A minibinder for an alpha/beta hydrolase

A tryptophan on one of the target's helices offered a broad aromatic face to the binder's loops and second strand. The target was an alpha/beta hydrolase family protein from Alphaproteobacteria, and the binder had 83 residues. All structures and binding changes described here were computed, not measured in the lab.

Target sequence: FKAAATQKPVINWTSEVLTTDGYNFMAAYWFGKMPWEDPQGYWARSPLSLVGNVKTPTLVVVGEDDHRTPPSEAEQYYDALALRGVPTALIRVPGASHHGLAERPSQSAAKARAILAWFDRFK

Starting binder: QLLPLLYLGIDSEVIFRLDDDRIATIEQDLDPDGRLVLRFFIASPDGTTSREVGRATIDPRGLTAEEIQRQSDRAAREAFRRQ

This is the structural model for those sequences.
């Protein structure tokens, strides 16, 4: 792939279940355990365990008011890619919640322009 | 070639440029049974609309991120190859 844009990522299930407003639902259904009961199982299921395979230039986008997939998940993905030397950028959208990231026309248009600009950079 | 990381949670999406310059989207969500549902879209040439070109359902229980990624990659390659 030439380029990607990831919106509202979850990268680390241990941090996600402890910071999300949906943690009980995810822990009960996906894992059946808390992170301290099975830390290796949480790691093996976390996308972060695969970050070493990512080569595609990746834009990471998140709402600053996202409590479902908090900005700290996007920051971990961005920092992991940056440390690996993969071209990456992070956009935190002020005032955007998890569902609201694309609901305001001005924020939706600005996000779309940023994604297209990213893709033009890596034709 | 390799897809970007596809397993990125619920109610999220990955947008990417294919090798032929088309824009593709993968939407990720849960169904009522808690399975991961992937929906695959191709953008119109002017970028104003998207067409769903496939979908897949993955039961994530007992799977590693590597196993979910492998199944997601297979499903994505099939959905986008026909387009």
């Amino acid at each position: 792939f030439k380029a990607a844009a990831t919106q509202k990522p979850v990268i680390n299930w241990t941090s996600e279940v402890l910071t999300t407003d949906g943690y009980n639902f995810m822990a009960a259904y996906w894992f059946g355990k808390m992170p301290w009961e099975d830390p290796q199982g949480y790691w093996a299921r976390s996308p972060l365990s695969l970050v070493g395979n990512v080569k595609t230039p990746t834009l990471v986008v998140v709402g600053e008011d996202d409590h479902r997939t908090p900005p700290s998940e996007a920051e971990q993905y961005y920092d992991a890619l940056a440390l690996r030397g993969v071209p990456t950028a992070l956009i935190r959208v002020p005032g955007a919640s998890h569902h609201g990231l694309a609901e305001r026309p001005s924020q939706s248009a600005a996000k779309a322009r940023a994604i297209l600009a990213w893709f033009d950079r890596f034709k | 070639q390799l897809l970007p990381l596809l397993y990125l949670g619920i109610d999220s999406e990955v947008i990417f440029r294919l090798d032929d310059d088309r824009i593709a989207t993968i939407e990720q969500d849960l169904d009522p049974d808690g399975r991961l549902v992937l929906r695959f879209f191709i953008a119109s040439p002017d970028g104003t609309t998207s067409r769903e070109v496939g979908r897949a359902t993955i039961d994530p229980r007992g799977l590693t991120a590597e196993e979910i990624q492998r199944q997601s990659d297979r499903a994505a390659r099939e959905a986008f190859r026909r387009q």

That tryptophan was Trp30. Nearby, the binder's N-terminal loop covered target Pro47, Leu50, Val54 and Tyr77, while its first strand paired with the target's N-terminal strand. Each step was compared with the reference, the best design so far, initially the starting binder. Substitutions always refer to the binder, and the residues they touch belong to the target.

The first step, G34N, replaced a strand glycine that grazed Tyr29 and Trp30. The model suggested it may leave the binder about as potent as the reference. The asparagine packed against Phe25 and Tyr29 and hydrogen-bonded through its backbone to Trp30, apparently to little benefit. It was not kept.

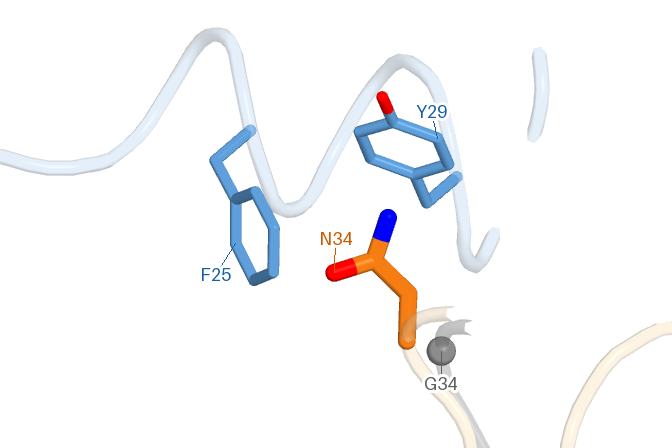
G34N beside target Phe25 and Tyr29, with the old side chain gray, the new one orange and target residues blue. Here and below, any dashes link polar atoms that lie close in one sampled model; the text follows the consensus of the predictions, so the two can differ.

P60I changed a loop proline resting on Trp30, while E66V and Q69L changed helix residues against Leu50. Following these substitutions, the target was predicted to be bound about as well as by the reference. Position 60 lost its contact and the other two stayed on Leu50, so a loss may have offset a gain. The reference stood.

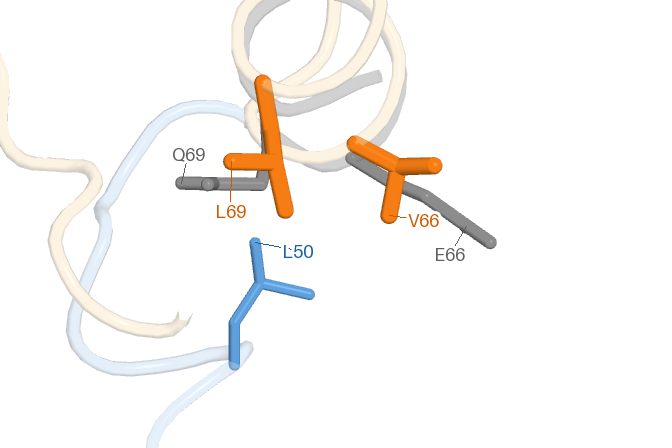
E66V and Q69L with target Leu50.

Y7F, G9A and I10L altered the N-terminal loop. Binder Tyr7 had hydrogen-bonded to Trp13 and packed against it, Trp30 and Pro47; Gly9 had brushed Val10, and Ile10 had rested on Met26. The set made predicted binding little different and was dropped. The phenylalanine held no steady contact and the leucine left Met26, so the contacts do not explain this tolerance.

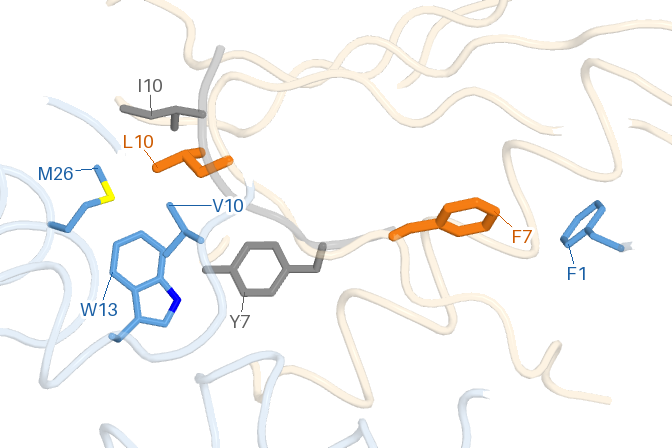
Y7F and I10L with target Phe1, Val10, Trp13 and Met26, the old binder overlaid on the new pose.

S12M and E13Y changed first-strand residues that touched Lys8 and Gln7, respectively, and E66V again replaced the glutamate on Leu50. My guess from the model was that binding stayed essentially unchanged. The tyrosine reached Ala102 and Arg104 while keeping the backbone bond to Gln7, which may matter more than the side chain. None was retained.

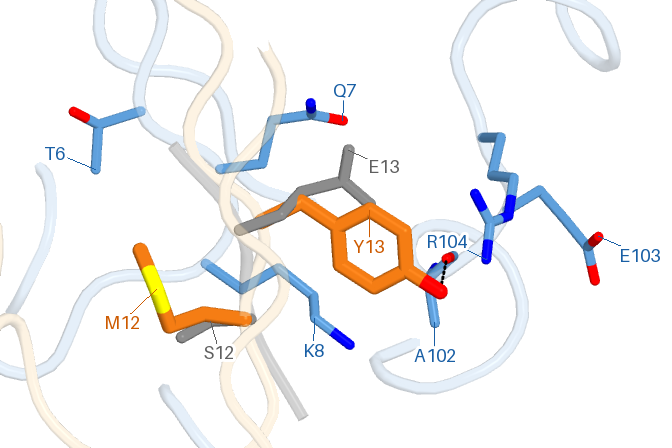
E13Y and S12M with target Thr6, Gln7, Lys8, Ala102, Glu103 and Arg104.

Next came Y7W at the tyrosine on Trp13, G9K at the glycine near Val10, and F16Y at a strand phenylalanine against Phe1 and Ala4. This variant probably bound less strongly, according to the prediction, and was discarded. Position 7 lost its hydrogen bond, and the lysine settled against Met26 and Arg68. Repulsion from that arginine is a plausible cause, though no substitution was isolated.

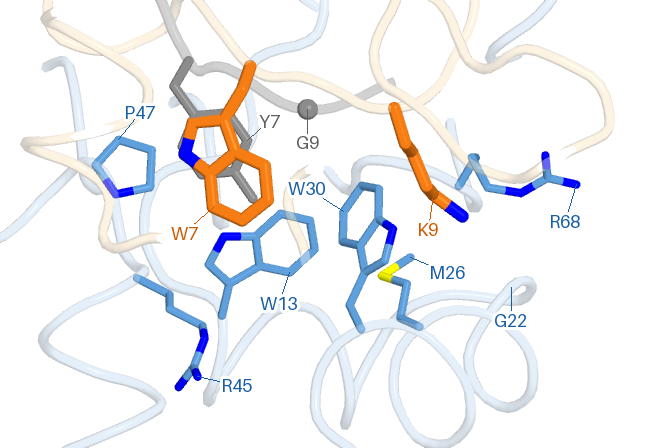
G9K and Y7W with target Trp13, Gly22, Met26, Trp30, Arg45, Pro47 and Arg68.

A65L enlarged a helix alanine that packed against Arg45 and Leu50 and shared a backbone hydrogen bond with Ala44. It was predicted to render the binder less potent and was rejected. The leucine kept the packing, but the bond disappeared, as did binder Thr64's contact with Ala44. The extra bulk probably held the backbones apart.

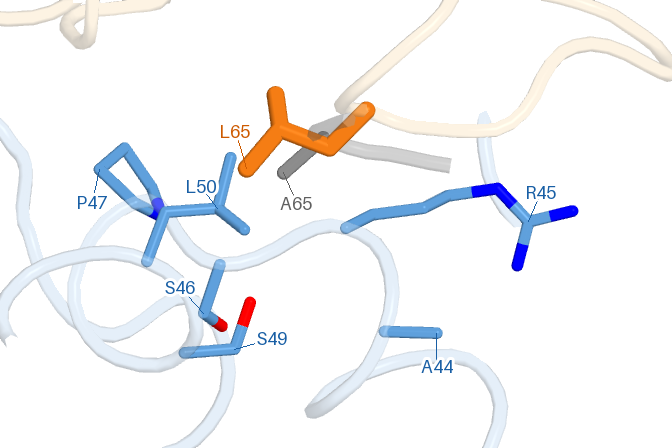
A65L with target Ala44, Arg45, Ser46, Pro47, Ser49 and Leu50.

D19E lengthened a loop aspartate whose backbone hydrogen-bonded to Lys2. Following it, the target was expected to be bound about equally well. The glutamate bonded to Phe1's backbone instead, probably an even exchange, and the reference stayed.

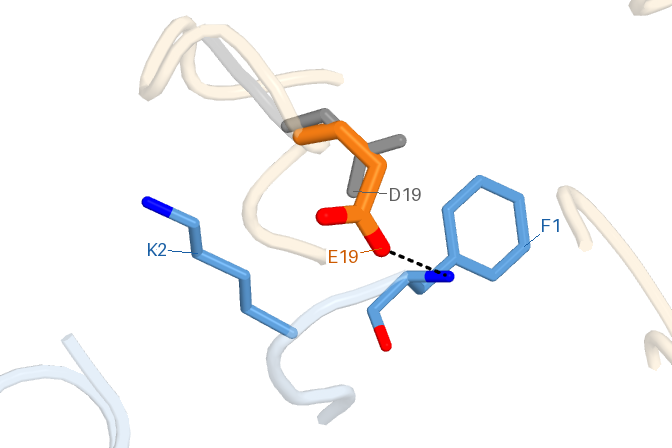
D19E with target Phe1 and Lys2.

L63I replaced a loop leucine that only skimmed Arg45. It made no real difference to modelled binding and was not kept. The isoleucine was equally peripheral, so its shape likely mattered little.

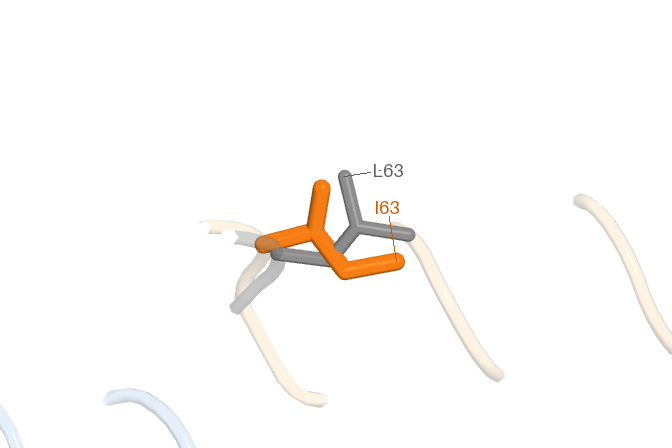
L63I, with no target residue close enough to draw.

Y7W returned at the tyrosine on Trp13, with D59M at a loop aspartate grazing Tyr29 and P60Y at the proline on Trp30. I read the prediction as leaving binding about unchanged, so the reference remained. The tryptophan packed against Trp13 and Pro47, the new tyrosine met Trp30, and the methionine made no lasting contact. This cast more suspicion on G9K or F16Y for the earlier decline.

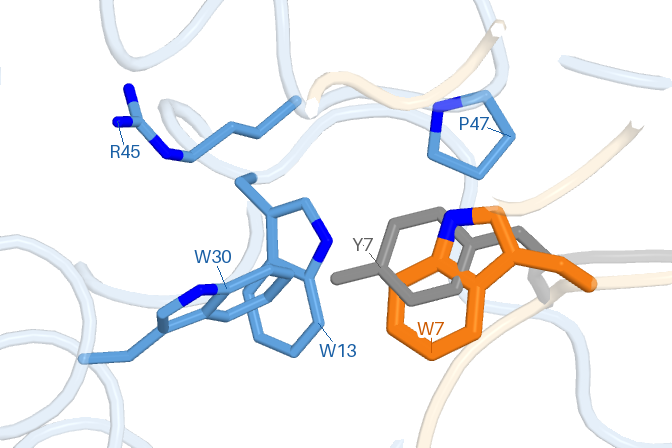
Y7W with target Trp13, Trp30, Arg45 and Pro47.

R61K changed a loop arginine lying on Tyr29, E66A shortened the glutamate on Leu50, and E78A changed a helix residue without steady target contact. The variant was predicted to bind about as strongly and was set aside. Positions 61 and 66 now made only glancing contact, suggesting their original side chains had contributed little.

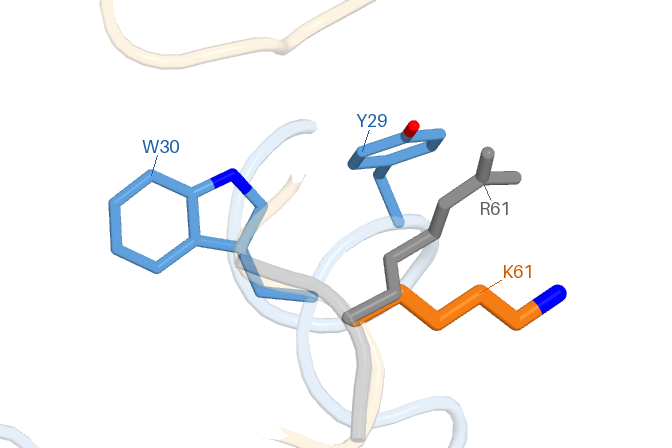
R61K with target Tyr29 and Trp30.

L5F replaced the loop leucine nestled against Pro47, Leu50, Val54 and Tyr77. It was predicted to render the binder more potent and became the reference. The phenylalanine packed against Leu50, Val54 and Tyr77, and binder Glu13's backbone gained a hydrogen bond to Thr6. The larger ring may have covered this hydrophobic patch better or helped position the loop.

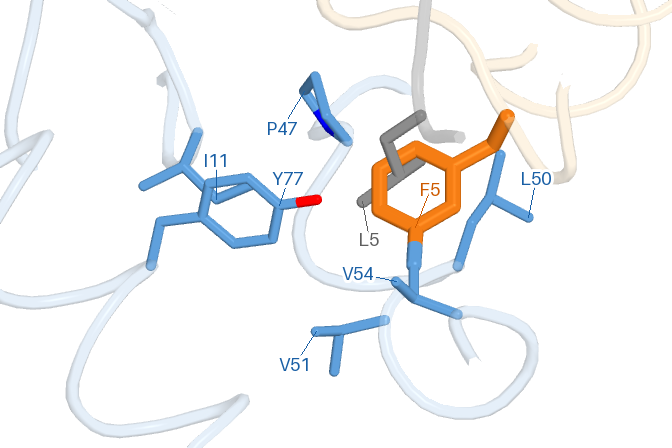
L5F with target Ile11, Pro47, Leu50, Val51, Val54 and Tyr77.

L8Q changed a loop leucine that now lay on Trp13, T64D a loop threonine on Ala44, and E66L the glutamate, now barely reaching Leu50. Following these, the target was predicted to be bound better, and all three joined L5F in the reference. The glutamine hydrogen-bonded to Thr6 and packed against Pro9, the aspartate stayed on Ala44, and the leucine met Leu50. Binder Arg17 also formed a salt bridge with Asp120. Matching polar with polar and nonpolar with nonpolar may have helped, but no single substitution can be credited.

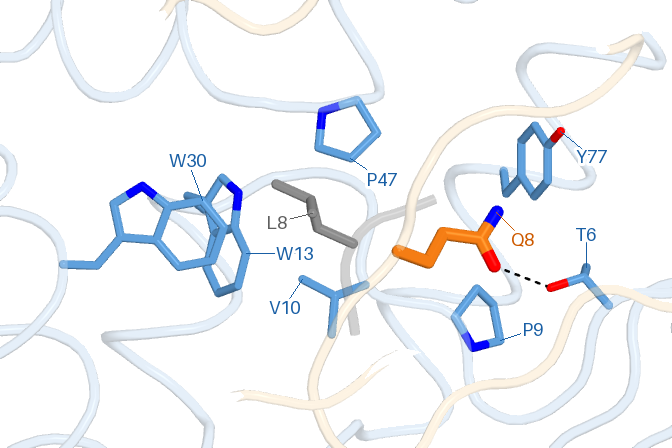
L8Q with target Thr6, Pro9, Val10, Trp13, Trp30, Pro47 and Tyr77.

V14T added a hydroxyl at a first-strand valine that lightly touched Ala5 and Thr6. It made predicted binding weaker and was dropped. The threonine hydrogen-bonded to Thr6, but binder Tyr7 lost Arg45 and Pro47, and binder Asp11 lost its packing on His98. The new bond may have come at the cost of shifting the loop.

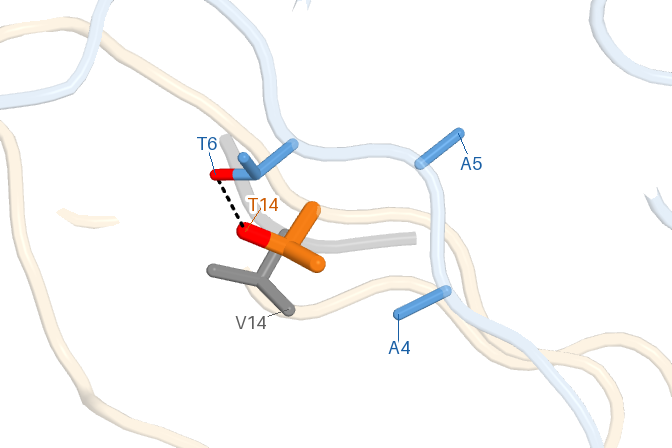
V14T with target Ala4, Ala5 and Thr6.

F5S replaced the phenylalanine, which in this reference lay against Ala4, leaving the hydrophobic patch to binder Leu6. With it came L30G, at a second-strand leucine on Met26 and Trp30, and L66R, at the leucine on Leu50. My reading was that predicted binding weakened, so none was kept. All three new residues merely brushed the target, and their combined loss of hydrophobic packing probably explains the result.

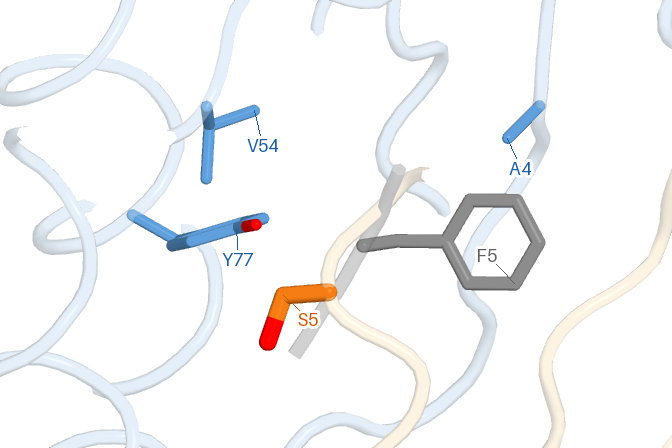
F5S with target Ala4, Val54 and Tyr77.

D33K reversed the charge of a loop aspartate at the edge of Tyr29. The variant was expected to bind about as strongly, and the reference held. The lysine packed against Tyr29, while binder Gln8 traded its bond to Thr6 for one to Trp13. Neither charge seemed preferred at position 33.

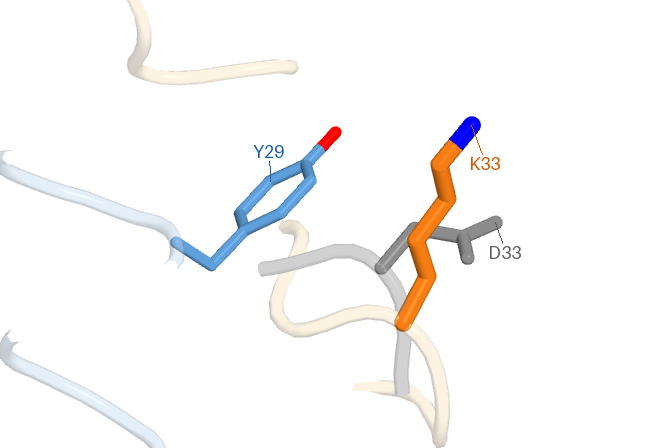
D33K with target Tyr29.

F5Q replaced the phenylalanine on Ala4, Q8E the glutamine bonded to Thr6, and A65S the alanine beside Ala44. Together they were predicted to render the binder far less potent and were rejected. Position 5 only grazed Val54 and Tyr77, whereas the glutamate and serine kept their hydrogen bonds. Losing the aromatic ring is a likely contributor, as with F5S, though a new charge and hydroxyl near the interface could also be costly.

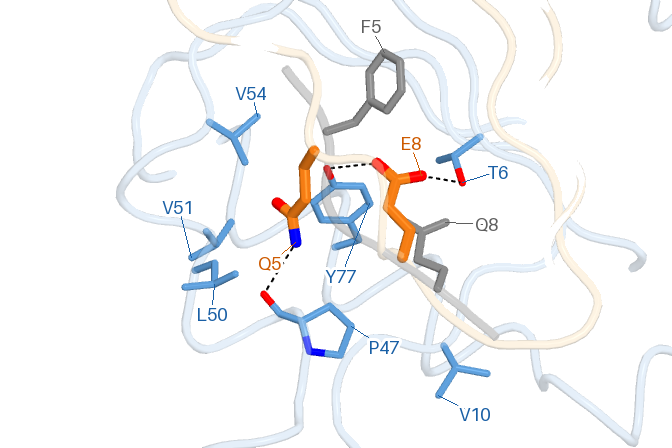
Q8E and F5Q with target Thr6, Val10, Pro47, Leu50, Val51, Val54 and Tyr77.

The best design carried L5F, L8Q, T64D and E66L. It was predicted to bind far better than the starting binder, with a confidently modelled interface.

Final binder: QLLPFLYQGIDSEVIFRLDDDRIATIEQDLDPDGRLVLRFFIASPDGTTSREVGRATIDPRGLDALEIQRQSDRAAREAFRRQ

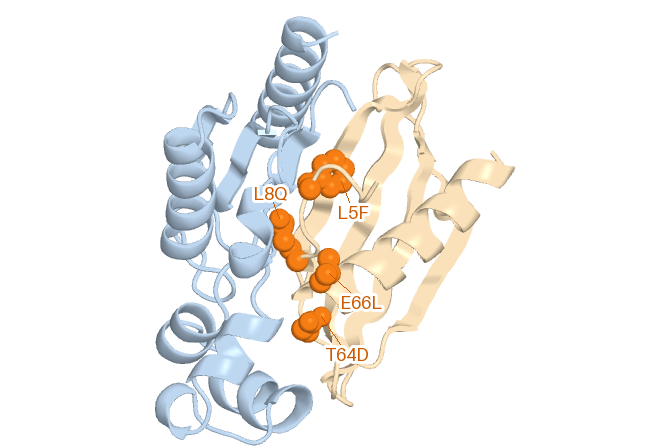
The final complex, with the target pale blue, the binder pale orange and substituted side chains as orange spheres.

The predictions favored a hydrophobic N-terminal loop against this target: phenylalanine at binder position 5, with Leu6 covering target Pro47, Leu50, Val54 and Tyr77. They favored a small alanine at 65, allowing backbone bonding to target Ala44, and, as a group, glutamine at 8, aspartate at 64 and leucine at 66. The model also retained strand pairing through binder Glu13 and Ile15, nonpolar packing of binder Ile15 and Ile23 on target Phe119 and binder Leu30 on target Met26 and Trp30, and salt bridges from binder Asp11 and Arg17 to target Lys8 and Asp120. Most of these were never varied alone.

The predictions argued against leucine's bulk at binder position 65 and threonine at 14. Less certainly, since other substitutions accompanied them, they disfavored polar residues at 5, glycine at 30, arginine at 66 and a positive charge at 9 near target Arg68.